# Shaping an antibody Fv against a phage protein

The target is a phage protein, or possibly one domain of it, and the binder is an antibody Fv.

Target sequence: MTKFSLIPNPTFSATASIPRAGAEDGKLTFTFRHKTLEELRAMDERLQKAAEGKKAIVEPQADYLMEIVEGWALPDEFTRDNVIVLLQNYPRAFDSIGLAYTKELMGMREKN

Starting Fv: VH: QITLKESGPTLVKPTQTLTLTCTFSGFSIDDPGQESSWIRQPPGKALEWLASIHFLSFKEYNPSLKSRLTVTKDTSKNQVVLTMTNMDPVDTATYYCAREVDGYFDYWGQGTLVTVSS VL: DIQMTQSPSSLSTSVGDRVTITCRASQDIDDDLAWYQQKPGKAPKLLIYDATTLFSGVASRFSGSGSGTDFTFTISSLQPEDVATYFCQQYDSTPFTFGQGTKLEIK

Predicted structure:
């Protein structure tokens, strides 16, 4: 049993449900980095500024994911380039991954 | 003290894009745990959830409308914006913004009726 | 998508009467159910969440019960200001879905 500690484990796992065209959602498990709420608010603000006025925001989104994700349960290597491939092929993936992250981080009730 | 107010056009033509803004008062849309949602109600019909946006800007969309919807936020103005493309007369409804807690909606705006007609 | 079926679709009753409205989910939603009141021309107001928990400031004559698929909303003694349409809503999974509503009238 792990004792409660003021400083949490540096990582945790959660599974995202990623919408796919013409198919049921794809399940993809990520290893996420723990971040404080203050860090997450600052990261969100940077993302909003980087994306301001742009229609295609895949690169700022990939940068955000590289900060909160350590790895994924795919045979492909976890790299910035491969994250961009994921986001280009699955337009809703960024939000699905972010929701899985925050749901686990904040202990929000799981929704099917 | 918490109030939400929808603003935007009340009449749009078929194929046009609708943009609605929700202005939030009494709390910040960036407060930890805050979520904001858009719900619509066609005249005489059931409410339909459209989209939600998390305080960290993560989004979730009703799958039946996912290709037509975009929700964003502007933290400096305490506003959330809904964009819905390719409007059709069947999209005529009262559009509400609401504060979302774990999937239910505790505070609602007064709503704005959007009519889609040529 | 989870379908929410309310009954009855309308109800006419007297001040002081007990009112019962039911809501059925097409699959198990645990206790992830809310009840709303909507008066003509107004936005919905939250009354009950998590199937049984009264929202802050809501009168104690309102109550909810049930879990799984079958849920009941009750007004113990109908007051004139309770004339409205009542909706259930599930939030077990997205898309969040609403019942068609029950229109409550006096007499």
């Amino acid at each position: 049993m792990t004792k409660f500690s003021l400083i949490p484990n540096p990582t945790f796992s959660a599974t995202a449900s990623i919408p796919r065209a013409g198919a049921e959602d794809g399940k993809l498990t990520f290893t996420f980095r723990h971040k404080t709420l203050e860090e997450l608010r600052a990261m969100d603000e940077r993302l909003q500024k980087a994306a301001e006025g742009k229609k295609a925001i895949v690169e700022p989104q990939a940068d955000y994911l590289m900060e909160i994700v350590e790895g994924w349960a795919l045979p492909d290597e976890f790299t910035r380039d491969n994250v961009i491939v994921l986001l280009q092929n699955y337009p809703r993936a960024f939000d699905s991954i972010g929701l899985a992250y925050t749901k686990e981080l904040m202990g929000m009730r799981e929704k099917n | 003290q918490i109030t939400l107010k929808e603003s935007g056009p009340t009449l749009v033509k078929p194929t046009q894009t609708l943009t609605l803004t929700c202005t939030f008062s009494g709390f910040s849309i960036d407060d930890p745990g805050q979520e904001s949602s858009w719900i619509r109600q066609p005249p005489g019909k059931a409410l339909e959830w459209l989209a939600s946006i998390h305080f960290l800007s993560f989004k979730e969309y009703n799958p039946s409308l996912k290709s037509r919807l975009t929700v964003t936020k502007d933290t400096s103005k305490n506003q959330v914006v809904l964009t819905m493309t390719n409007m059709d007369p069947v999209d005529t409804a009262t559009y509400y913004c609401a504060r979302e807690v774990d999937g239910y909606f505790d505070y609602w705006g007064q709503g704005t009726l959007v009519t889609v007609s040529s | 998508d989870i379908q929410m079926t309310q009954s009855p679709s309308s109800l006419s009753t007297s001040v002081g009467d007990r009112v019962t409205i039911t809501c059925r989910a097409s699959q198990d939603i645990d206790d992830d159910l809310a009840w709303y009141q909507q008066k003509p021309g107004k936005a919905p107001k939250l009354l009950i969440y998590d199937a049984t928990t009264l929202f802050s400031g809501v009168a104690s004559r309102f109550s909810g019960s049930g879990s799984g698929t079958d849920f009941t909303f009750t007004i113990s003694s109908l007051q004139p200001e309770d004339v409205a349409t009542y909706f259930c809503q599930q939030y077990d999974s997205t898309p969040f879905t609403f019942g068609q509503g029950t229109k409550l009238e006096i007499k």

The site combines a helical face, including Leu37, Arg41, Tyr64 and Leu99, with a C-terminal tail running from Met108 to Asn112. Binder residues are labelled VH or VL and numbered sequentially along each chain; unlabelled residues belong to the target. However plausible, all structures and binding effects here are computed, not measured. Each step mutates the parent sequence, the best design so far.

## Step 1

VH Leu56, which rests against Leu40, changes to Tyr. What this mutation does, basically, is reduce predicted binding. No reliable pose emerges, but the ring may be too bulky here.

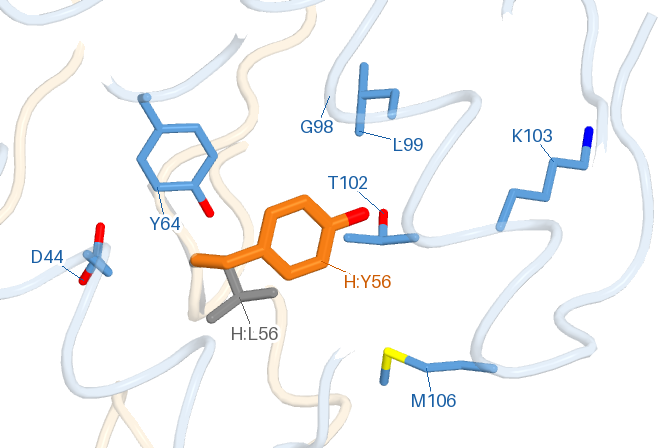
VH Leu56 to Tyr, overlaid on the parent's pose, with the old side chain gray, the new orange, and target residues including Tyr64 and Thr102 blue. The close-ups each come from a single predicted structure, whose polar contacts are dashed; the discussion ignores those that don't recur across predictions.

## Step 2

The mutations are VH Asp30 to Ser, VH Phe58 to Tyr and VL Asp30 to Leu. VH Asp30 makes a backbone hydrogen bond with Arg41 but sits near negative Asp44. VH Phe58 lies against Tyr64, Phe94, Gly98, Leu99 and Thr102, while VL Asp30 has no steady partner.

The predicted consequence is stronger binding, and all three are kept. VH Tyr58 adds a hydrogen bond to Tyr64, VH Ser30 removes a likely repulsion, and VL Leu30 grazes the tail. Any of these could contribute.

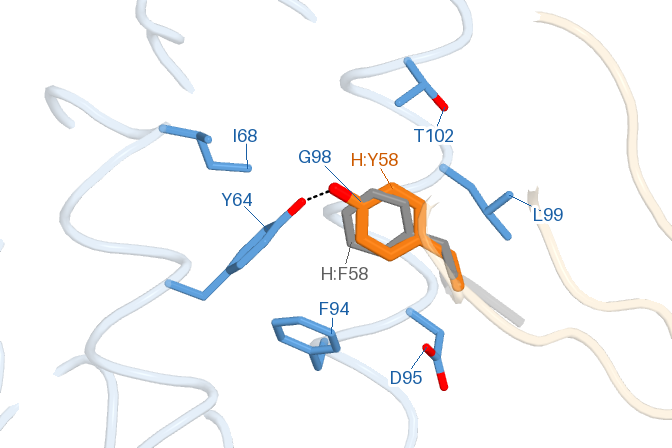
VH Phe58 to Tyr among Tyr64, Phe94 and Leu99.

## Step 3

VH Glu60 to Phe, VL Asp31 to Tyr and VL Asp92 to Gln replace residues that respectively touch Leu99, salt-bridge to Arg109 and hydrogen-bond to Asn112. They are predicted to make a far looser binder than the parent sequence. The pose is uncertain, though losing two acids beside the basic tail may be costly.

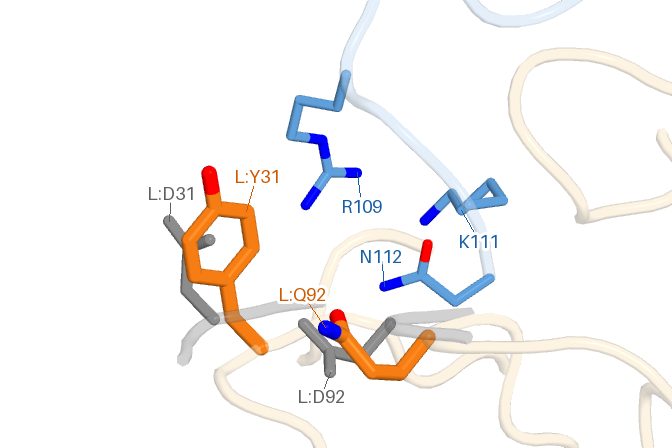
VL Asp92 to Gln and VL Asp31 to Tyr near Arg109 and Asn112.

## Step 4

VH Gly33 to Trp comes with VH Tyr61 to Gly and VH Asp102 to Ile. The glycine grazes Met106, the tyrosine leans on Arg92, and the aspartate brushes Met108 and Lys111. In this variant, the modelled interaction weakens. Without a dependable pose, the cause stays open.

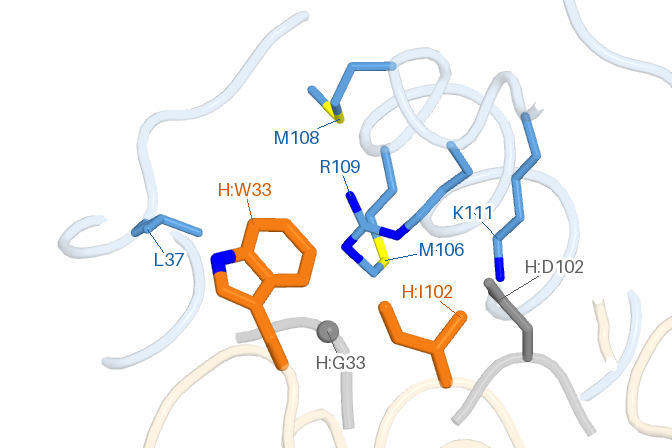
VH Gly33 to Trp and VH Asp102 to Ile near Met106, Met108 and Lys111.

## Step 5

Let's talk about VL Asp32 to Phe, where the aspartate only skims Lys111. It greatly helps predicted binding and joins the parent sequence. The ring lies against Arg109, Glu110 and Lys111, and VH Asp102 settles onto Met108. Long charged side chains have hydrocarbon stems, which probably offer the ring a good surface.

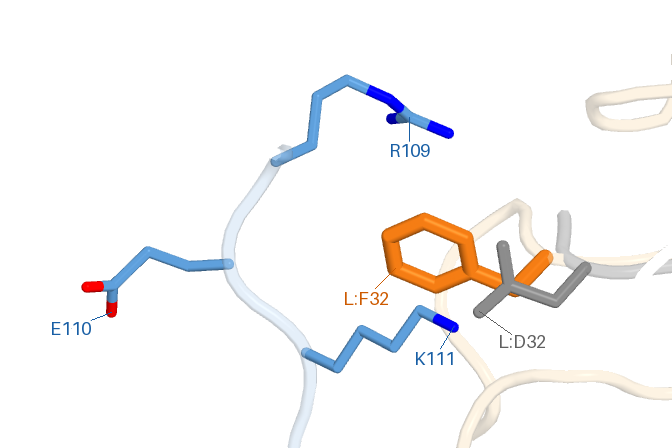
VL Asp32 to Phe beside Arg109, Glu110 and Lys111.

## Step 6

Next come VH Tyr58 to Phe, VH Glu60 to Gln and VL Leu30 to Asp. The old residues respectively hydrogen-bond to Tyr64, touch Leu99, and cover Lys111 and Asn112. The computed consequence is weaker binding.

VH Gln60 still touches Leu99, but the Tyr64 hydrogen bond and the leucine's contacts vanish. VH Tyr61 also leaves Arg92, and VL Phe32 leaves Glu110. The cost may be shared.

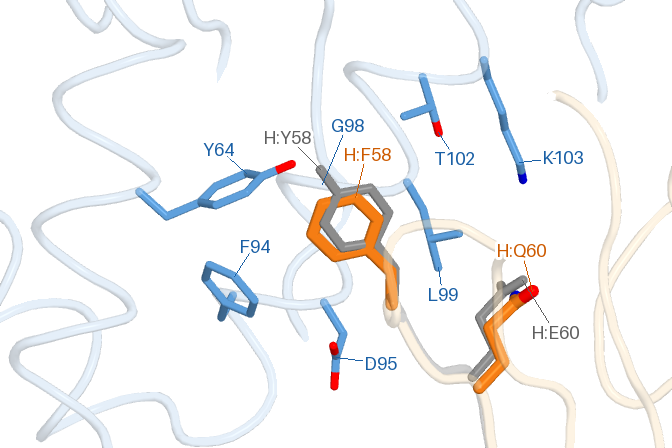
VH Tyr58 to Phe and VH Glu60 to Gln near Tyr64 and Leu99.

## Step 7

VH Leu56 to Tyr, beside Leu40, is combined with VL Leu30 to Arg and VL Phe32 to Glu, both against the tail. The expected result is a much looser binder. No trustworthy pose emerges, but charging two hydrophobic tail contacts plausibly compounds a mutation already unfavorable alone.

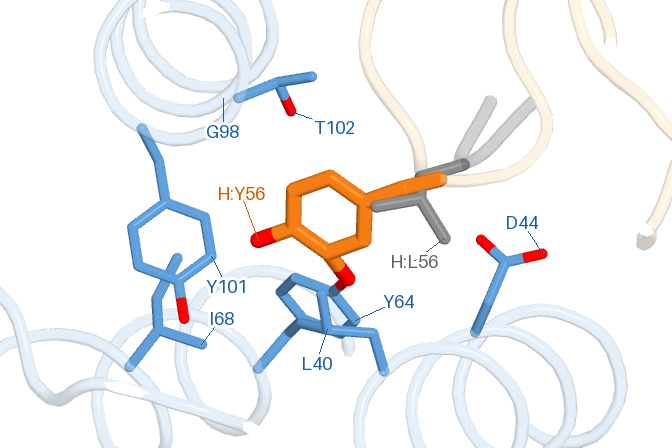
VH Leu56 to Tyr among Leu40, Asp44 and Tyr64.

## Step 8

Here we have VH Pro32 to Trp, VL Ile29 to Asn and VL Tyr91 to Asp. The proline touches Leu37, the isoleucine grazes Asn112, and the tyrosine makes a backbone hydrogen bond with Lys111. In this variant, the predicted interaction is weakened.

Both VL contacts persist, and VH Trp32 additionally reaches Leu40, Leu105 and Met106, so the contacts do not explain the decline.

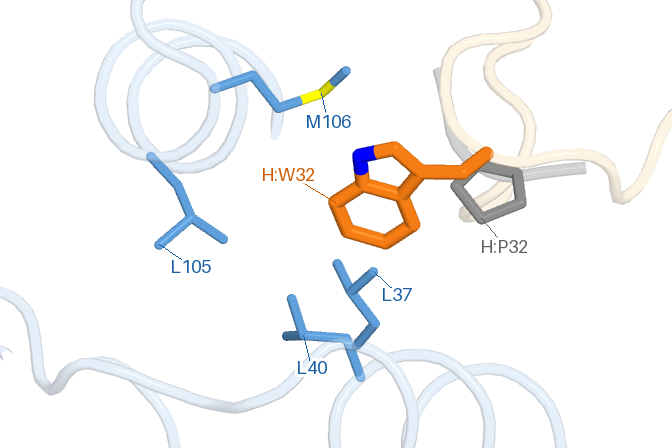
VH Pro32 to Trp with Leu37, Leu40, Leu105 and Met106.

## Step 9

Consider VH His54 to Val, VH Leu56 to Glu and VL Asp92 to Gln. The histidine touches Leu99 and hydrogen-bonds to Thr102, the leucine meets Leu40, and the aspartate hydrogen-bonds to Asn112. Together they badly hurt predicted binding. The pose is unresolved; lost hydrogen bonds and a charge beside Leu40 are possible causes.

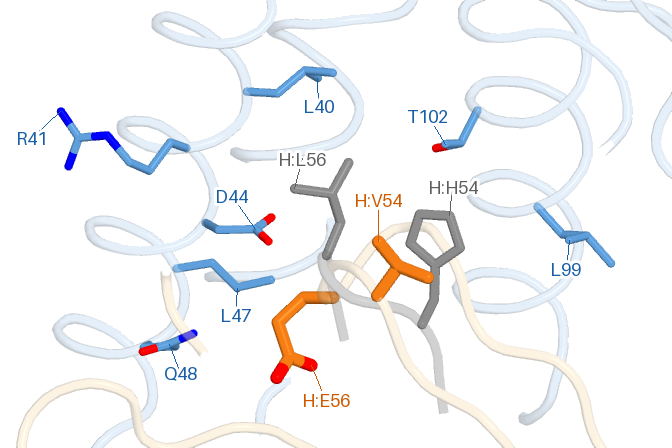
VH Leu56 to Glu and VH His54 to Val near Leu40, Asp44 and Thr102.

## Step 10

VH Tyr58 to Thr replaces the ring nestled among Tyr64, Leu99 and their neighbors. What this does is sharply reduce modelled binding. Threonine retains Phe94, Asp95 and Gly98 but loses Tyr64, Leu99 and Thr102, and VH His54 loses its hydrogen bond. Despite new contacts elsewhere, the side chain seems too small for this hollow.

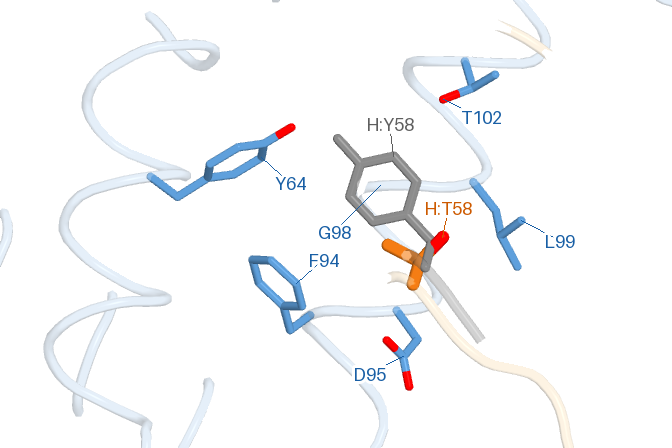
VH Tyr58 to Thr with Tyr64, Phe94 and Thr102.

## Step 11

VH Gln34 to Glu and VH Ser36 to Ala, both without steady target contact, accompany VH Phe55 to Trp, where the old ring brushes Asp44. The predicted consequence is strengthened binding, and all three carry forward.

VH Trp55 rests on Leu37 and Arg41, while the other two remain out of contact. The larger ring is a plausible explanation, but it is never tested alone.

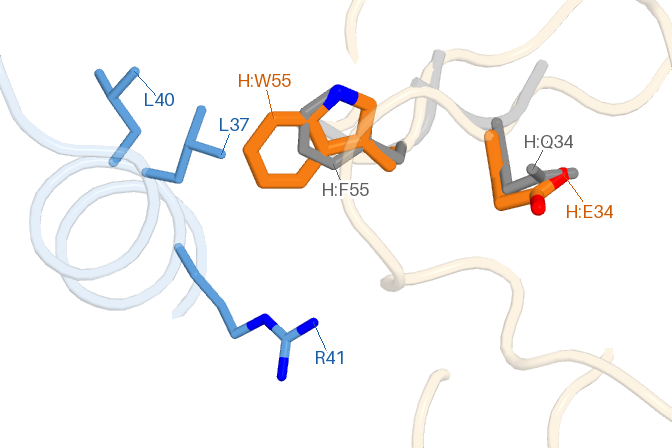
VH Phe55 to Trp and VH Gln34 to Glu, shown with Leu37 and Arg41.

## Step 12

VH Tyr58 to Phe alters the partner of Tyr64, while VL Leu30 to Asp and VL Phe32 to Asp replace residues lying along the tail. The binder is predicted to be far looser. The hydrogen bond to Tyr64 disappears, neither aspartate holds the tail, and VH Asp102 loses its Lys111 salt bridge. New contacts to Asp95 and Gln48 apparently cannot compensate.

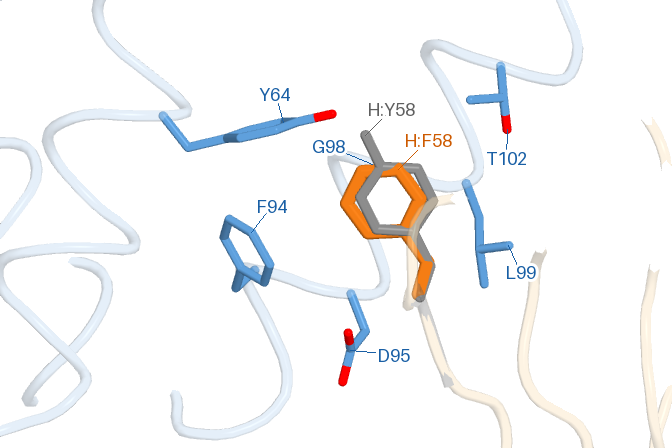
VH Tyr58 to Phe beside Tyr64, Phe94 and Asp95.

## Step 13

VL Asp92, which hydrogen-bonds to the backbone of Asn112, changes to Leu. In this variant, the computed interaction is greatly weakened. Leucine touches Lys111 instead, and VL Asp28 also loses its hydrogen bond with Asn112. The tail's tip probably needs a polar anchor.

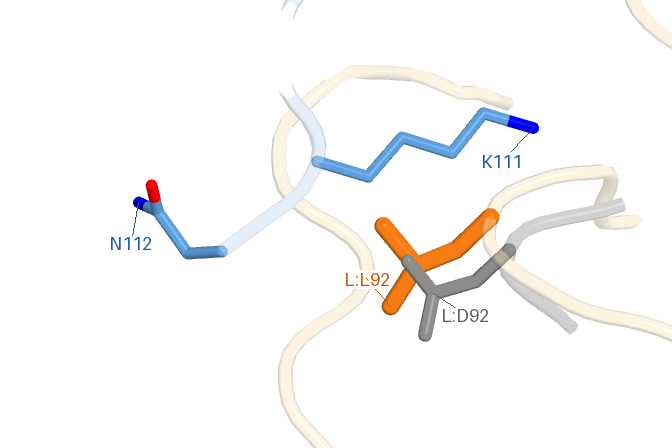
VL Asp92 to Leu near Lys111 and Asn112.

## Step 14

Let's look at VL Phe32 to Asp alone, replacing the ring against Arg109, Glu110 and Lys111. It severely hurts predicted binding. Aspartate merely skims Lys111, and neighboring contacts to Met108, Arg109 and Asn112 fall away, suggesting that the ring steadies the whole tail.

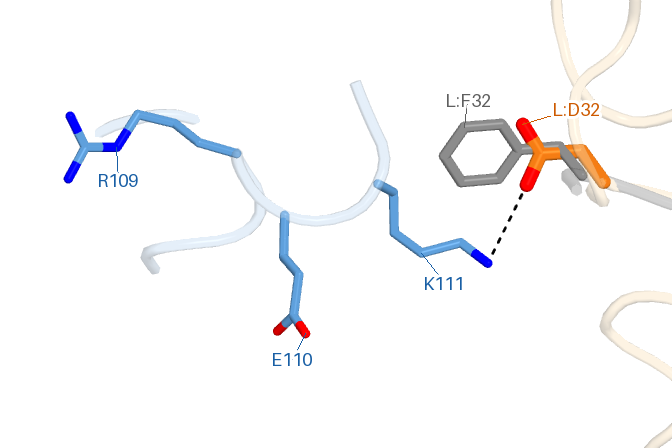
VL Phe32 to Asp with Arg109, Glu110 and Lys111.

## Step 15

The mutations are VL Ile29 to Tyr, VL Asp31 to Trp and VL Phe32 to Ile. The old residues respectively graze Asn112, pair with Arg109 and lie across the tail. What they do together is greatly reduce expected binding. None of the replacements keeps steady contact, so hydrophobicity alone appears insufficient.

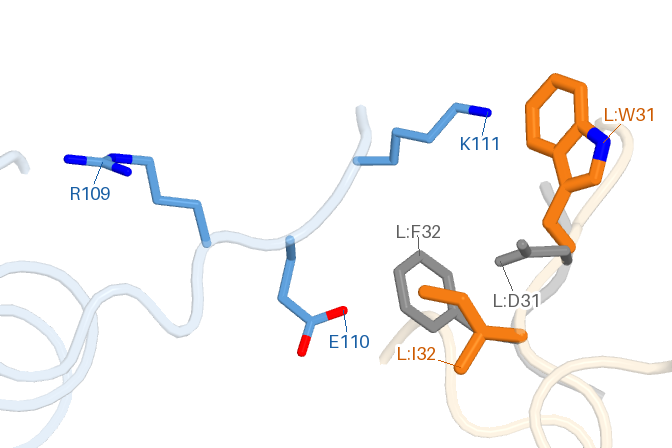
VL Phe32 to Ile and VL Asp31 to Trp, shown with Arg109 and Lys111.

## Step 16

VH Asp31 to Gln neutralizes a residue that salt-bridges to Arg41. The predicted consequence is much weaker binding. The variant cannot be placed reliably, but losing the charge pair is a likely reason.

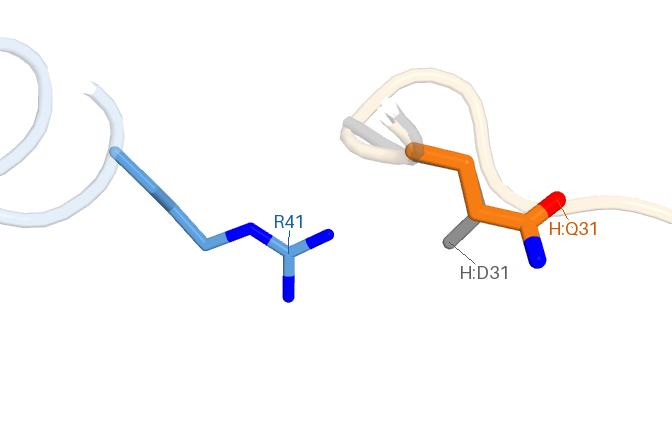
VH Asp31 to Gln beside Arg41, overlaid on the parent's pose.

## What the predictions favor

The best design comes from step 11 and is predicted to bind far better than the start. It carries VH Ser30, VH Glu34, VH Ala36, VH Trp55, VH Tyr58, VL Leu30 and VL Phe32.

Final Fv: VH: QITLKESGPTLVKPTQTLTLTCTFSGFSISDPGEEASWIRQPPGKALEWLASIHWLSYKEYNPSLKSRLTVTKDTSKNQVVLTMTNMDPVDTATYYCAREVDGYFDYWGQGTLVTVSS VL: DIQMTQSPSSLSTSVGDRVTITCRASQDILDFLAWYQQKPGKAPKLLIYDATTLFSGVASRFSGSGSGTDFTFTISSLQPEDVATYFCQQYDSTPFTFGQGTKLEIK

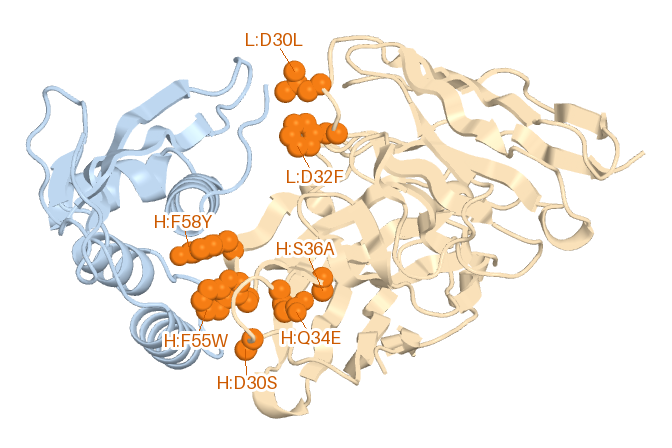
The final complex, with the target pale blue, the binder pale orange and mutated side chains as orange spheres.

On the helical face, the predictions favor a large aromatic at VH 58, an acid at VH 31 facing Arg41, and leucine over tyrosine at VH 56. The hydroxyl of VH Tyr58 and the broad ring of VH Trp55 look useful, though their support comes only from combined mutations.

Along the tail, they favor an aromatic at VL 32 and a hydrogen-bonding aspartate at VL 92, with less direct support for VL Leu30 and VL Asp31. Avoid shrinking VH 58, neutralizing VH 31, making VL 92 hydrophobic, or putting an acid at VL 32: even this basic tail appears to need a packing surface as well as complementary charge.